# Tuning an antibody Fv against DNA polymerase III

The target comes from DNA polymerase III of Pseudomonadota, the enzyme that replicates the bacterial chromosome, and may be a single domain of it.

Target sequence: MSNFILYDYAALLSANPNKWWQDYIINSTNILFKFLYKENLISVFPFDENGNVIENFILNSCDVDSACIELFRKSVPNWRKAHDRGTPIEKITILEKGLAKIRTANSLK

Starting Fv: VH: EVQLVESGGGLVQPGGSLRLSCAASGFTVSKYEIHWVRQAPGKGLEWVGALTKVVPPIYNSNLKSRFTISRDTSKNTVYLQMNSLRAEDTAVYYCARGRGGRNHGTLDYWGQGTLVTVSS VL: DIQMTQSPSSLSASVGDRVTITCRASESISNRLSWYQQKPGKAPKLLIYNANKLQSGVPSRFSGSGSGTDFTLTISSLQPEDFATYYCKQNKRFSFTFGQGTKVEIK

Computed backbone of the complex, before any changes:
Amino acid sequence: MSNFILYDYAALLSANPNKWWQDYIINSTNILFKFLYKENLISVFPFDENGNVIENFILNSCDVDSACIELFRKSVPNWRKAHDRGTPIEKITILEKGLAKIRTANSLK
Amino acid sequence: EVQLVESGGGLVQPGGSLRLSCAASGFTVSKYEIHWVRQAPGKGLEWVGALTKVVPPIYNSNLKSRFTISRDTSKNTVYLQMNSLRAEDTAVYYCARGRGGRNHGTLDYWGQGTLVTVSS
Amino acid sequence: DIQMTQSPSSLSASVGDRVTITCRASESISNRLSWYQQKPGKAPKLLIYNANKLQSGVPSRFSGSGSGTDFTLTISSLQPEDFATYYCKQNKRFSFTFGQGTKVEIK
Repeated sequence: MSNFILYDYAALLSANPNKWWQDYIINSTNILFKFLYKENLISVFPFDENGNVIENFILNSCDVDSACIELFRKSVPNWRKAHDRGTPIEKITILEKGLAKIRTANSLK
Repeated sequence: EVQLVESGGGLVQPGGSLRLSCAASGFTVSKYEIHWVRQAPGKGLEWVGALTKVVPPIYNSNLKSRFTISRDTSKNTVYLQMNSLRAEDTAVYYCARGRGGRNHGTLDYWGQGTLVTVSS
Repeated sequence: DIQMTQSPSSLSASVGDRVTITCRASESISNRLSWYQQKPGKAPKLLIYNANKLQSGVPSRFSGSGSGTDFTLTISSLQPEDFATYYCKQNKRFSFTFGQGTKVEIK
């Protein structure tokens, strides 16, 4: 499997200079990466001494479990869409259920 | 200079408990992952678990939650609490400092170890 | 868990020999592997990290190579102080796991 960029923090921040976008990307990135780390989905430690994701962090596909790649295909976008429709970004149920489905499907192979 | 010193090992009966200490100097323990690794006599190395600053400690899945890792920042010390000890837990226990970033899981400094003997 | 299998389990060699130790992962771990040296009665010592990067203070006769599932530690010219047991460790994901070790002995 070829290596590719799965998440480019700096690129997401730069897409919109408005404070609401900056705050949204910062907050959601911290929540997402804490979940990925807790669930054993990444092999890198992307946090600074304050527990925030390091500025300019890039997540490469070679640094993740295959379940992480699958999670980014559907569950991560769906989590962000739920936020767009009013769900608090801190509610990660979509990520949790998505990962559980991926893990169940992988264990049957 | 970076140093890690384990203490608290000794002889304990099966079913007993023991708390190991890992005293750090030359760095602030709360800024790094601290790992525990054990080695049974004449055997290879086995990872026990790690204390991180962003999530609860992570443990070797085979140890069935009998061990707890904690920290006392005021003493710059990490602890390994071992409960319901069994003969197979007999080992030298090392603490080691982990790297972050893309070097995650690399153990660059180790203590000299403390022996735990579980015997009736 | 990711299993790490080292080969050989032991070897005998003379001072000056080129020594090669291999480590195979049960699944791809990209470059997430470190090598350690342990002498009797001593703690392990880091030699190589991220498969091929030499730790500061380690002699240049040590080198590492490989990615994915197959990794190699090479000692280009064995010295008397290199008789020890060597371990690989995968750093890809928890639970972190070591190989069973390779003992390098005097021939």

The site includes a helix carrying K34, Y37 and K38, the following loop from N40 to G51, and a patch around D63 and D65. Antibody residues are marked HC (heavy chain) or LC (light chain), and unmarked residues are the target's. Numbering is sequential along each chain.

All structures and outcomes here are computed predictions, and none has been checked in the lab. Each candidate is made from, and compared with, the best design so far, called the parent sequence.

## The heavy-chain edge near E49

Candidate 1 combines HC K31→R and HC V54→F. The lysine forms a salt bridge with E49, while the valine rests against Y37, F47 and G51. The pair scores below the parent sequence. No reliable binding pose emerges, so neither mutation can be singled out.

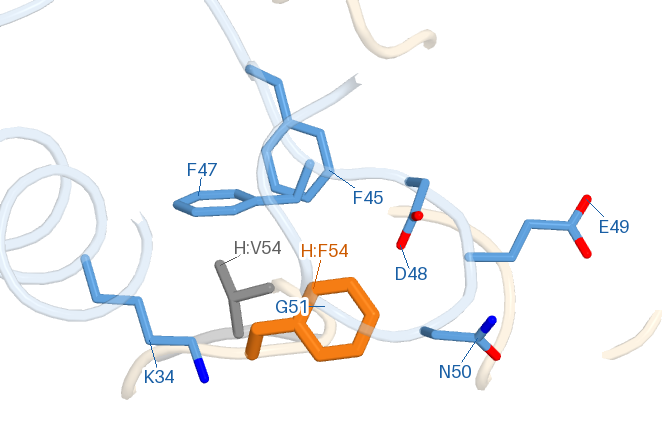
HC V54→F near F45, F47 and E49, with the old side chain in gray, the new one in orange and target residues in blue. The close-ups each come from a single predicted structure, whose polar contacts are dashed; the text counts only contacts that most of the models share.

## The CDR3 loops

Candidate 2 makes LC R93→T, replacing an arginine that only grazes N40 and D65. Predicted affinity decreases sharply. The Fv cannot be placed with confidence, and such faint original contacts do not explain so large a loss.

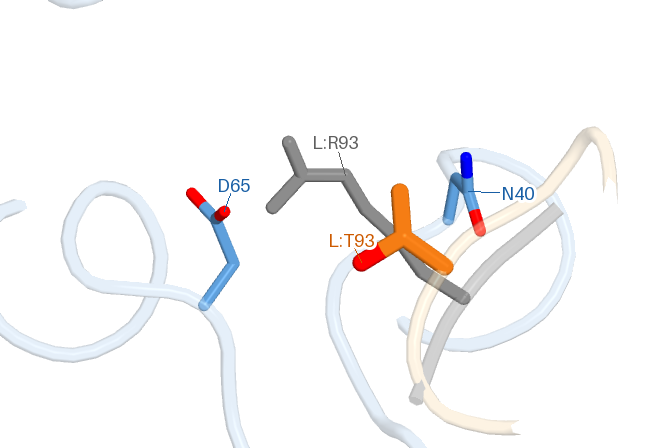
LC R93→T beside N40 and D65, with the variant laid onto the parent's pose.

Candidate 3 pairs HC G101→Q with HC H104→V. The glycine makes a backbone-to-backbone hydrogen bond with F45, and the histidine hydrogen-bonds to Y37 while lying against Y37, V44 and F45. The calculation strongly disfavors this combination, and its pose is uncertain. Valine cannot supply the histidine's hydrogen bond, and the loop may need glycine's flexibility, but the effects cannot be separated.

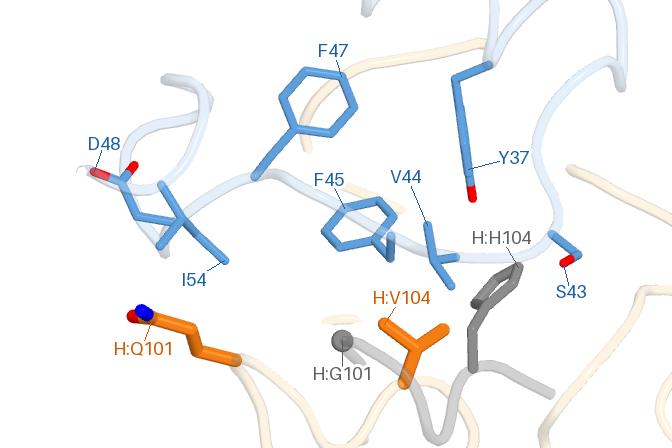
HC G101→Q and HC H104→V with Y37, V44, F45 and F47.

Candidate 4 carries HC G101→I and LC N91→H, changing the glycine bonded to F45 and an asparagine that brushes S43. It scores below the parent sequence and has no dependable pose. A branched side chain could hinder the backbone's approach to F45, though the light-chain mutation may also contribute.

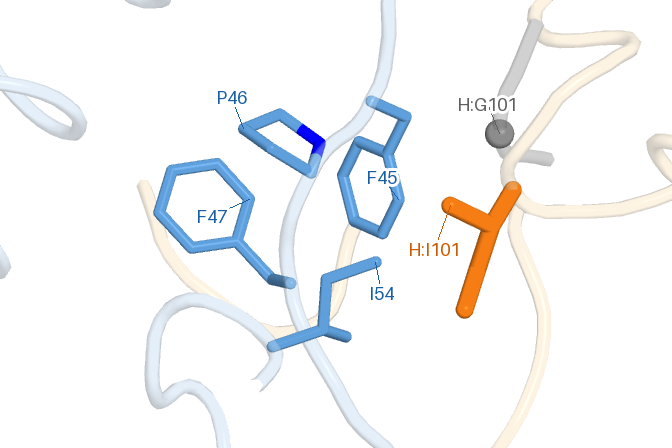
HC G101→I near F45, P46 and F47.

## The heavy chain around Y37

Candidate 5 introduces HC E33→W in CDR-H1, where the glutamate hydrogen-bonds to Y37. This is predicted to be very damaging. The resulting pose is unreliable, but a plausible reason is that a bulky indole cannot replace a carboxylate as acceptor for the tyrosine hydroxyl.

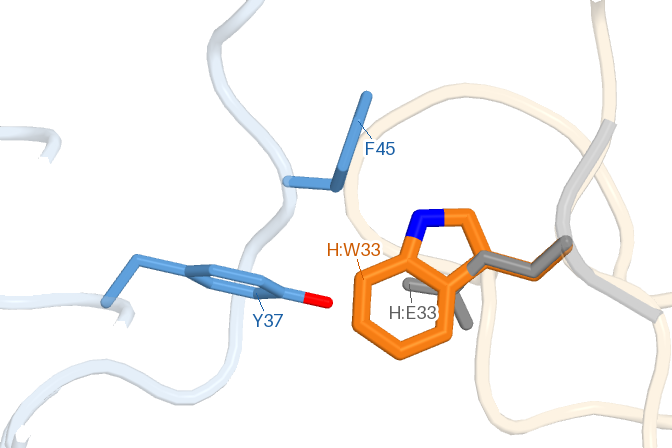
HC E33→W next to Y37 and F45, with the variant superimposed on the parent's pose.

Candidate 6 makes HC T52→N in CDR-H2, where the threonine leans on Y37. Predicted affinity increases greatly, and the mutation joins the parent sequence. The asparagine hydrogen-bonds to Y37 and contacts F45. Nearby, HC K53 gains contact with G51 while HC V54 loses Y37. A compact amide probably suits this spot because it can engage the tyrosine while fitting beside the phenylalanine.

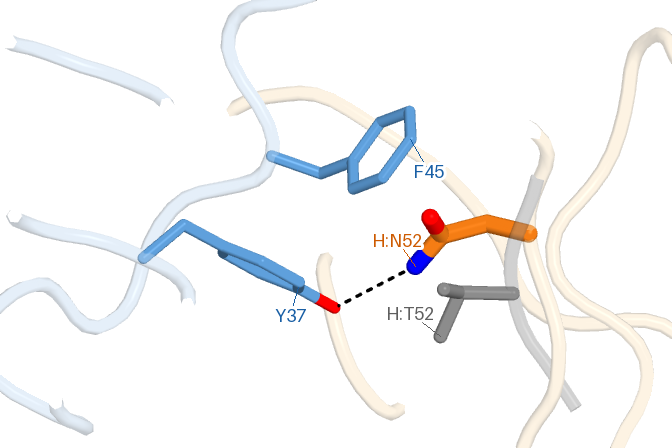
HC T52→N with Y37 and F45.

## CDR-L3 along N40 and S43

Candidate 7 is LC F94→K. The phenylalanine sits against Y37 and N40, and its backbone hydrogen-bonds to N40. The mutation is disfavored by the calculation. Lysine keeps the N40 interactions and bonds to the backbone of Y37, but no longer packs against that residue. The new polar contact apparently does not repay the lost aromatic packing.

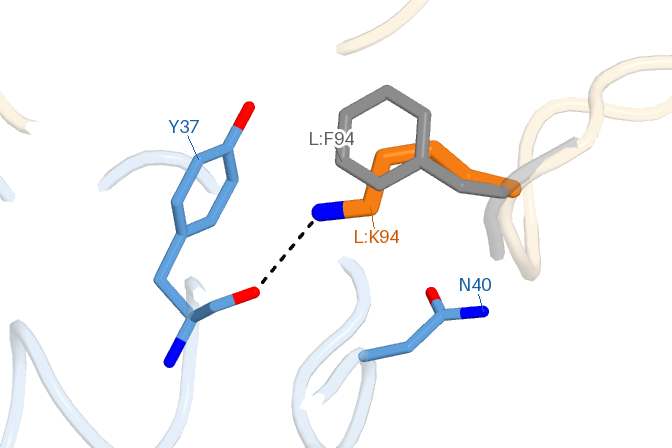
LC F94→K beside Y37 and N40.

Candidate 8 replaces the same ring through LC F94→Q. It scores far below the parent sequence. Glutamine also holds on to N40 but loses Y37 entirely, and changes elsewhere, including a salt bridge from LC R93 to D65, do not compensate. Both substitutions suggest that the ring against Y37 matters.

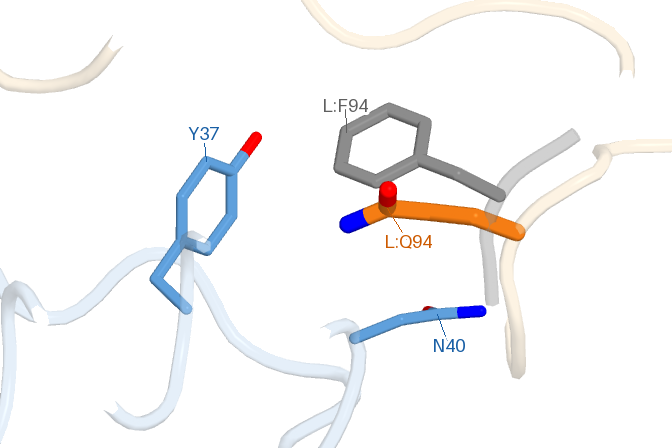
LC F94→Q beside Y37 and N40.

Candidate 9 makes LC K92→F. In the current parent sequence, this lysine only skims I42, S43, C62 and V64. The mutation is predicted to be advantageous and is carried forward. The new ring settles on S43, LC R93 forms a salt bridge with D65, HC V54 gains F45, and HC R102 gains V44. The benefit may therefore come from better seating of the whole Fv as well as local packing.

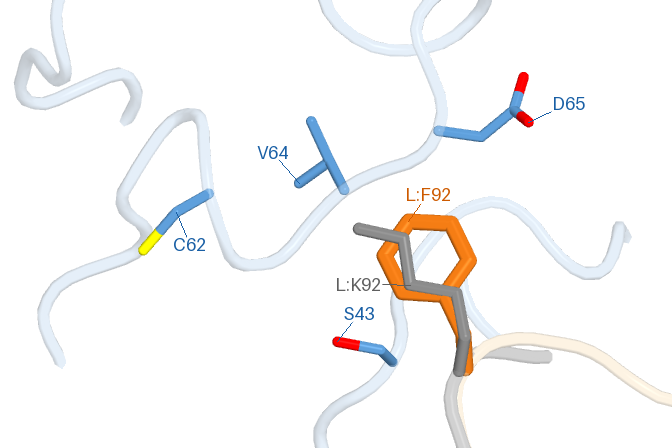
LC K92→F among S43, C62, V64 and D65.

Candidate 10 is LC R93→P, at an arginine that now contacts N40 and pairs with D65. Predicted affinity decreases steeply, and no trustworthy pose remains. Proline removes the charge and constrains the backbone. Since threonine fares badly even when the parent lacks that salt bridge, the arginine may also support the loop's shape.

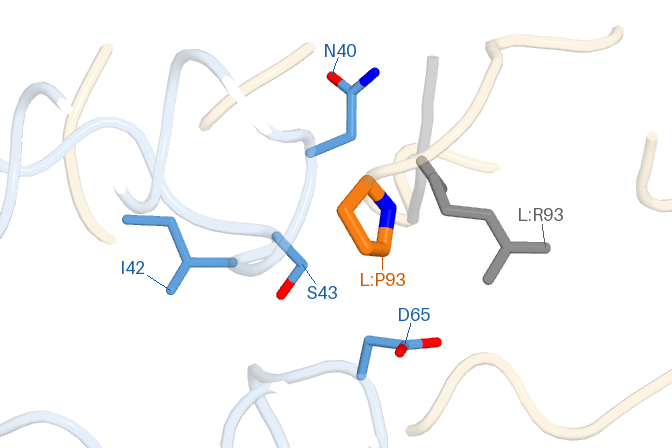
LC R93→P with N40, I42, S43 and D65.

## CDR-H2 and the CDR3 loops across the S43–G51 stretch

Candidate 11 tests HC V54→F alone, with the valine now touching K34, F45 and F47. It scores below the parent sequence. The phenylalanine keeps F45 and F47 and reaches E49, N50 and G51, but gives up K34. Meanwhile, HC N52 loses its hydrogen bond to Y37 and HC R102 loses V44. The larger ring seems to gain local contact by displacing other parts of the interface.

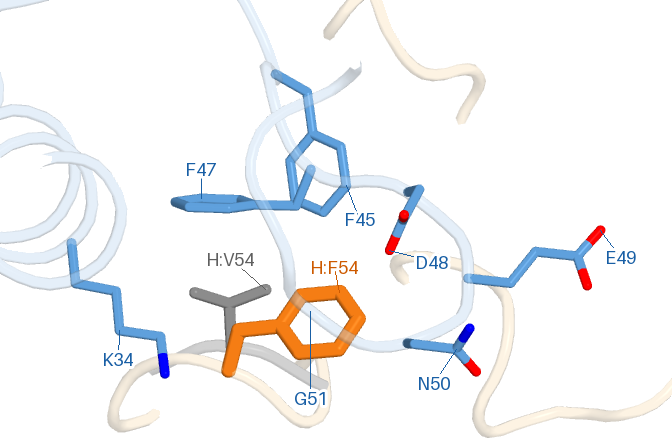
HC V54→F with K34, F45 and the loop from F47 to G51.

Candidate 12 makes LC N91→L, where the asparagine has only a glancing contact with S43. The calculation strongly disfavors it. Leucine is just as peripheral, although HC R102 loses its hydrogen bond to the backbone of target I58. Direct contacts do not explain the result, so the asparagine may help organize the neighboring antibody loops.

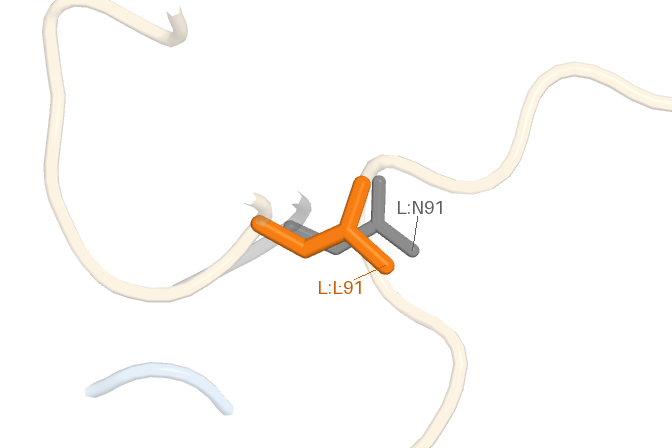
LC N91→L, with no target residue close enough to be drawn.

Candidate 13 combines HC K53→Q and HC H104→R. The lysine bonds to the E49 backbone and touches N50, while the histidine bonds to Y37 and lies against Y37, V44 and F45. The pair scores above the parent sequence, and both mutations are kept. Glutamine contacts F45 and bonds to the D48 backbone. Arginine preserves the histidine's interactions and adds packing against S43 and a hydrogen bond to the I42 backbone. These gains plausibly outweigh the loss of the bond between HC N52 and Y37, but neither mutation can be credited alone.

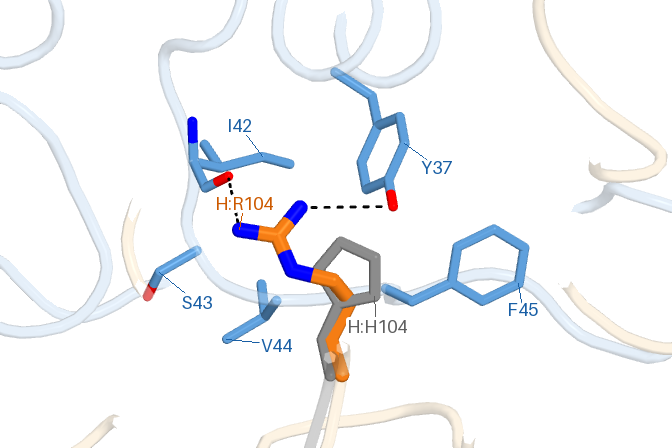
HC H104→R with Y37 and the stretch from I42 to F45.

Candidate 14 brings together HC V55→I and LC N91→R. The valine rests on Y37 and K38 in the helix, and the asparagine scarcely reaches S43. The combination is predicted to be highly damaging, and its binding geometry is unresolved. Candidate 12 makes the loss of LC N91 a reasonable suspect, although isoleucine could also crowd the helix.

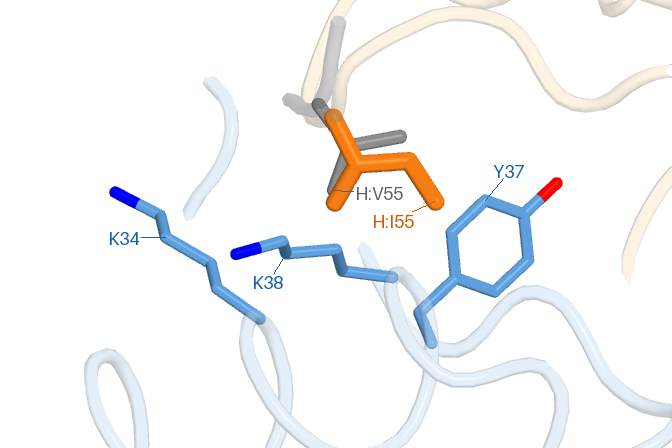
HC V55→I near K34, Y37 and K38.

Candidate 15 is HC N52→W, replacing the asparagine that contacts F45. Predicted affinity decreases by a wide margin. Tryptophan spreads across Y37, F45, F47 and G51, but HC Q53 loses F45 and its bond to D48, and HC V54 also loses F45. The indole probably takes up room that its neighbors use better.

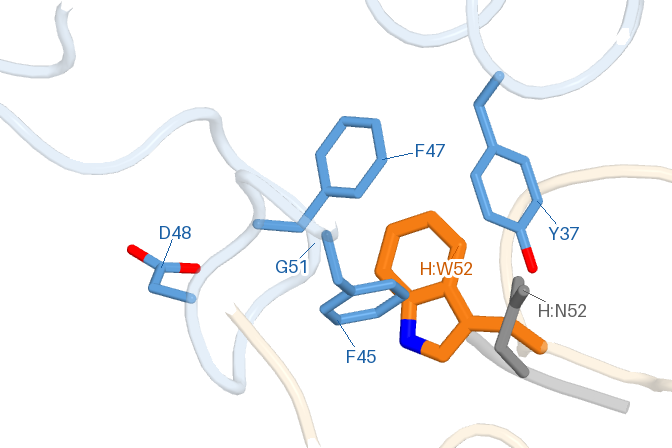
HC N52→W among Y37, F45, F47, D48 and G51.

## The whole interface

The best design is candidate 13, which carries HC T52→N, HC K53→Q, HC H104→R and LC K92→F. It scores far above the starting Fv, and its interface is predicted with confidence.

Final Fv: VH: EVQLVESGGGLVQPGGSLRLSCAASGFTVSKYEIHWVRQAPGKGLEWVGALNQVVPPIYNSNLKSRFTISRDTSKNTVYLQMNSLRAEDTAVYYCARGRGGRNRGTLDYWGQGTLVTVSS VL: DIQMTQSPSSLSASVGDRVTITCRASESISNRLSWYQQKPGKAPKLLIYNANKLQSGVPSRFSGSGSGTDFTLTISSLQPEDFATYYCKQNFRFSFTFGQGTKVEIK

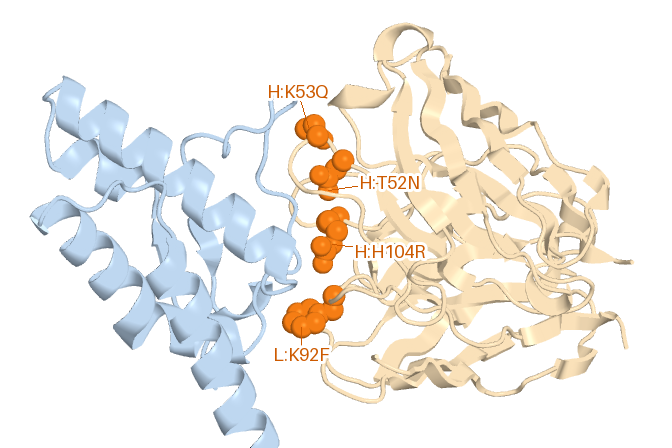
The final complex, with the target in pale blue, the Fv in pale orange and side chains that differ from the start as orange spheres.

The predictions favor a binder that surrounds Y37 and follows the loop through F45. At Y37, that means a hydrogen-bond acceptor at HC 33, an aromatic ring at LC 94, and a side chain at HC 104 that both packs and hydrogen-bonds. Beside F45, they favor a compact amide at HC 52 and a small hydrophobic residue at HC 54, with HC Q53 and HC R104 supported as a pair. Phenylalanine at LC 92 suits the surface at S43.

The acidic rim meets positive side chains in the final model: HC K31 pairs with E49, HC R102 and LC R32 with D63, and LC R93 with D65.

The calculations argue against large aromatics at HC 33, 52 and 54, and against polar replacements for LC F94. HC G101 is sensible to retain, though it is only changed alongside other mutations. They also favor keeping LC N91 and LC R93, where substitution is costly even when the original residue hardly meets the target.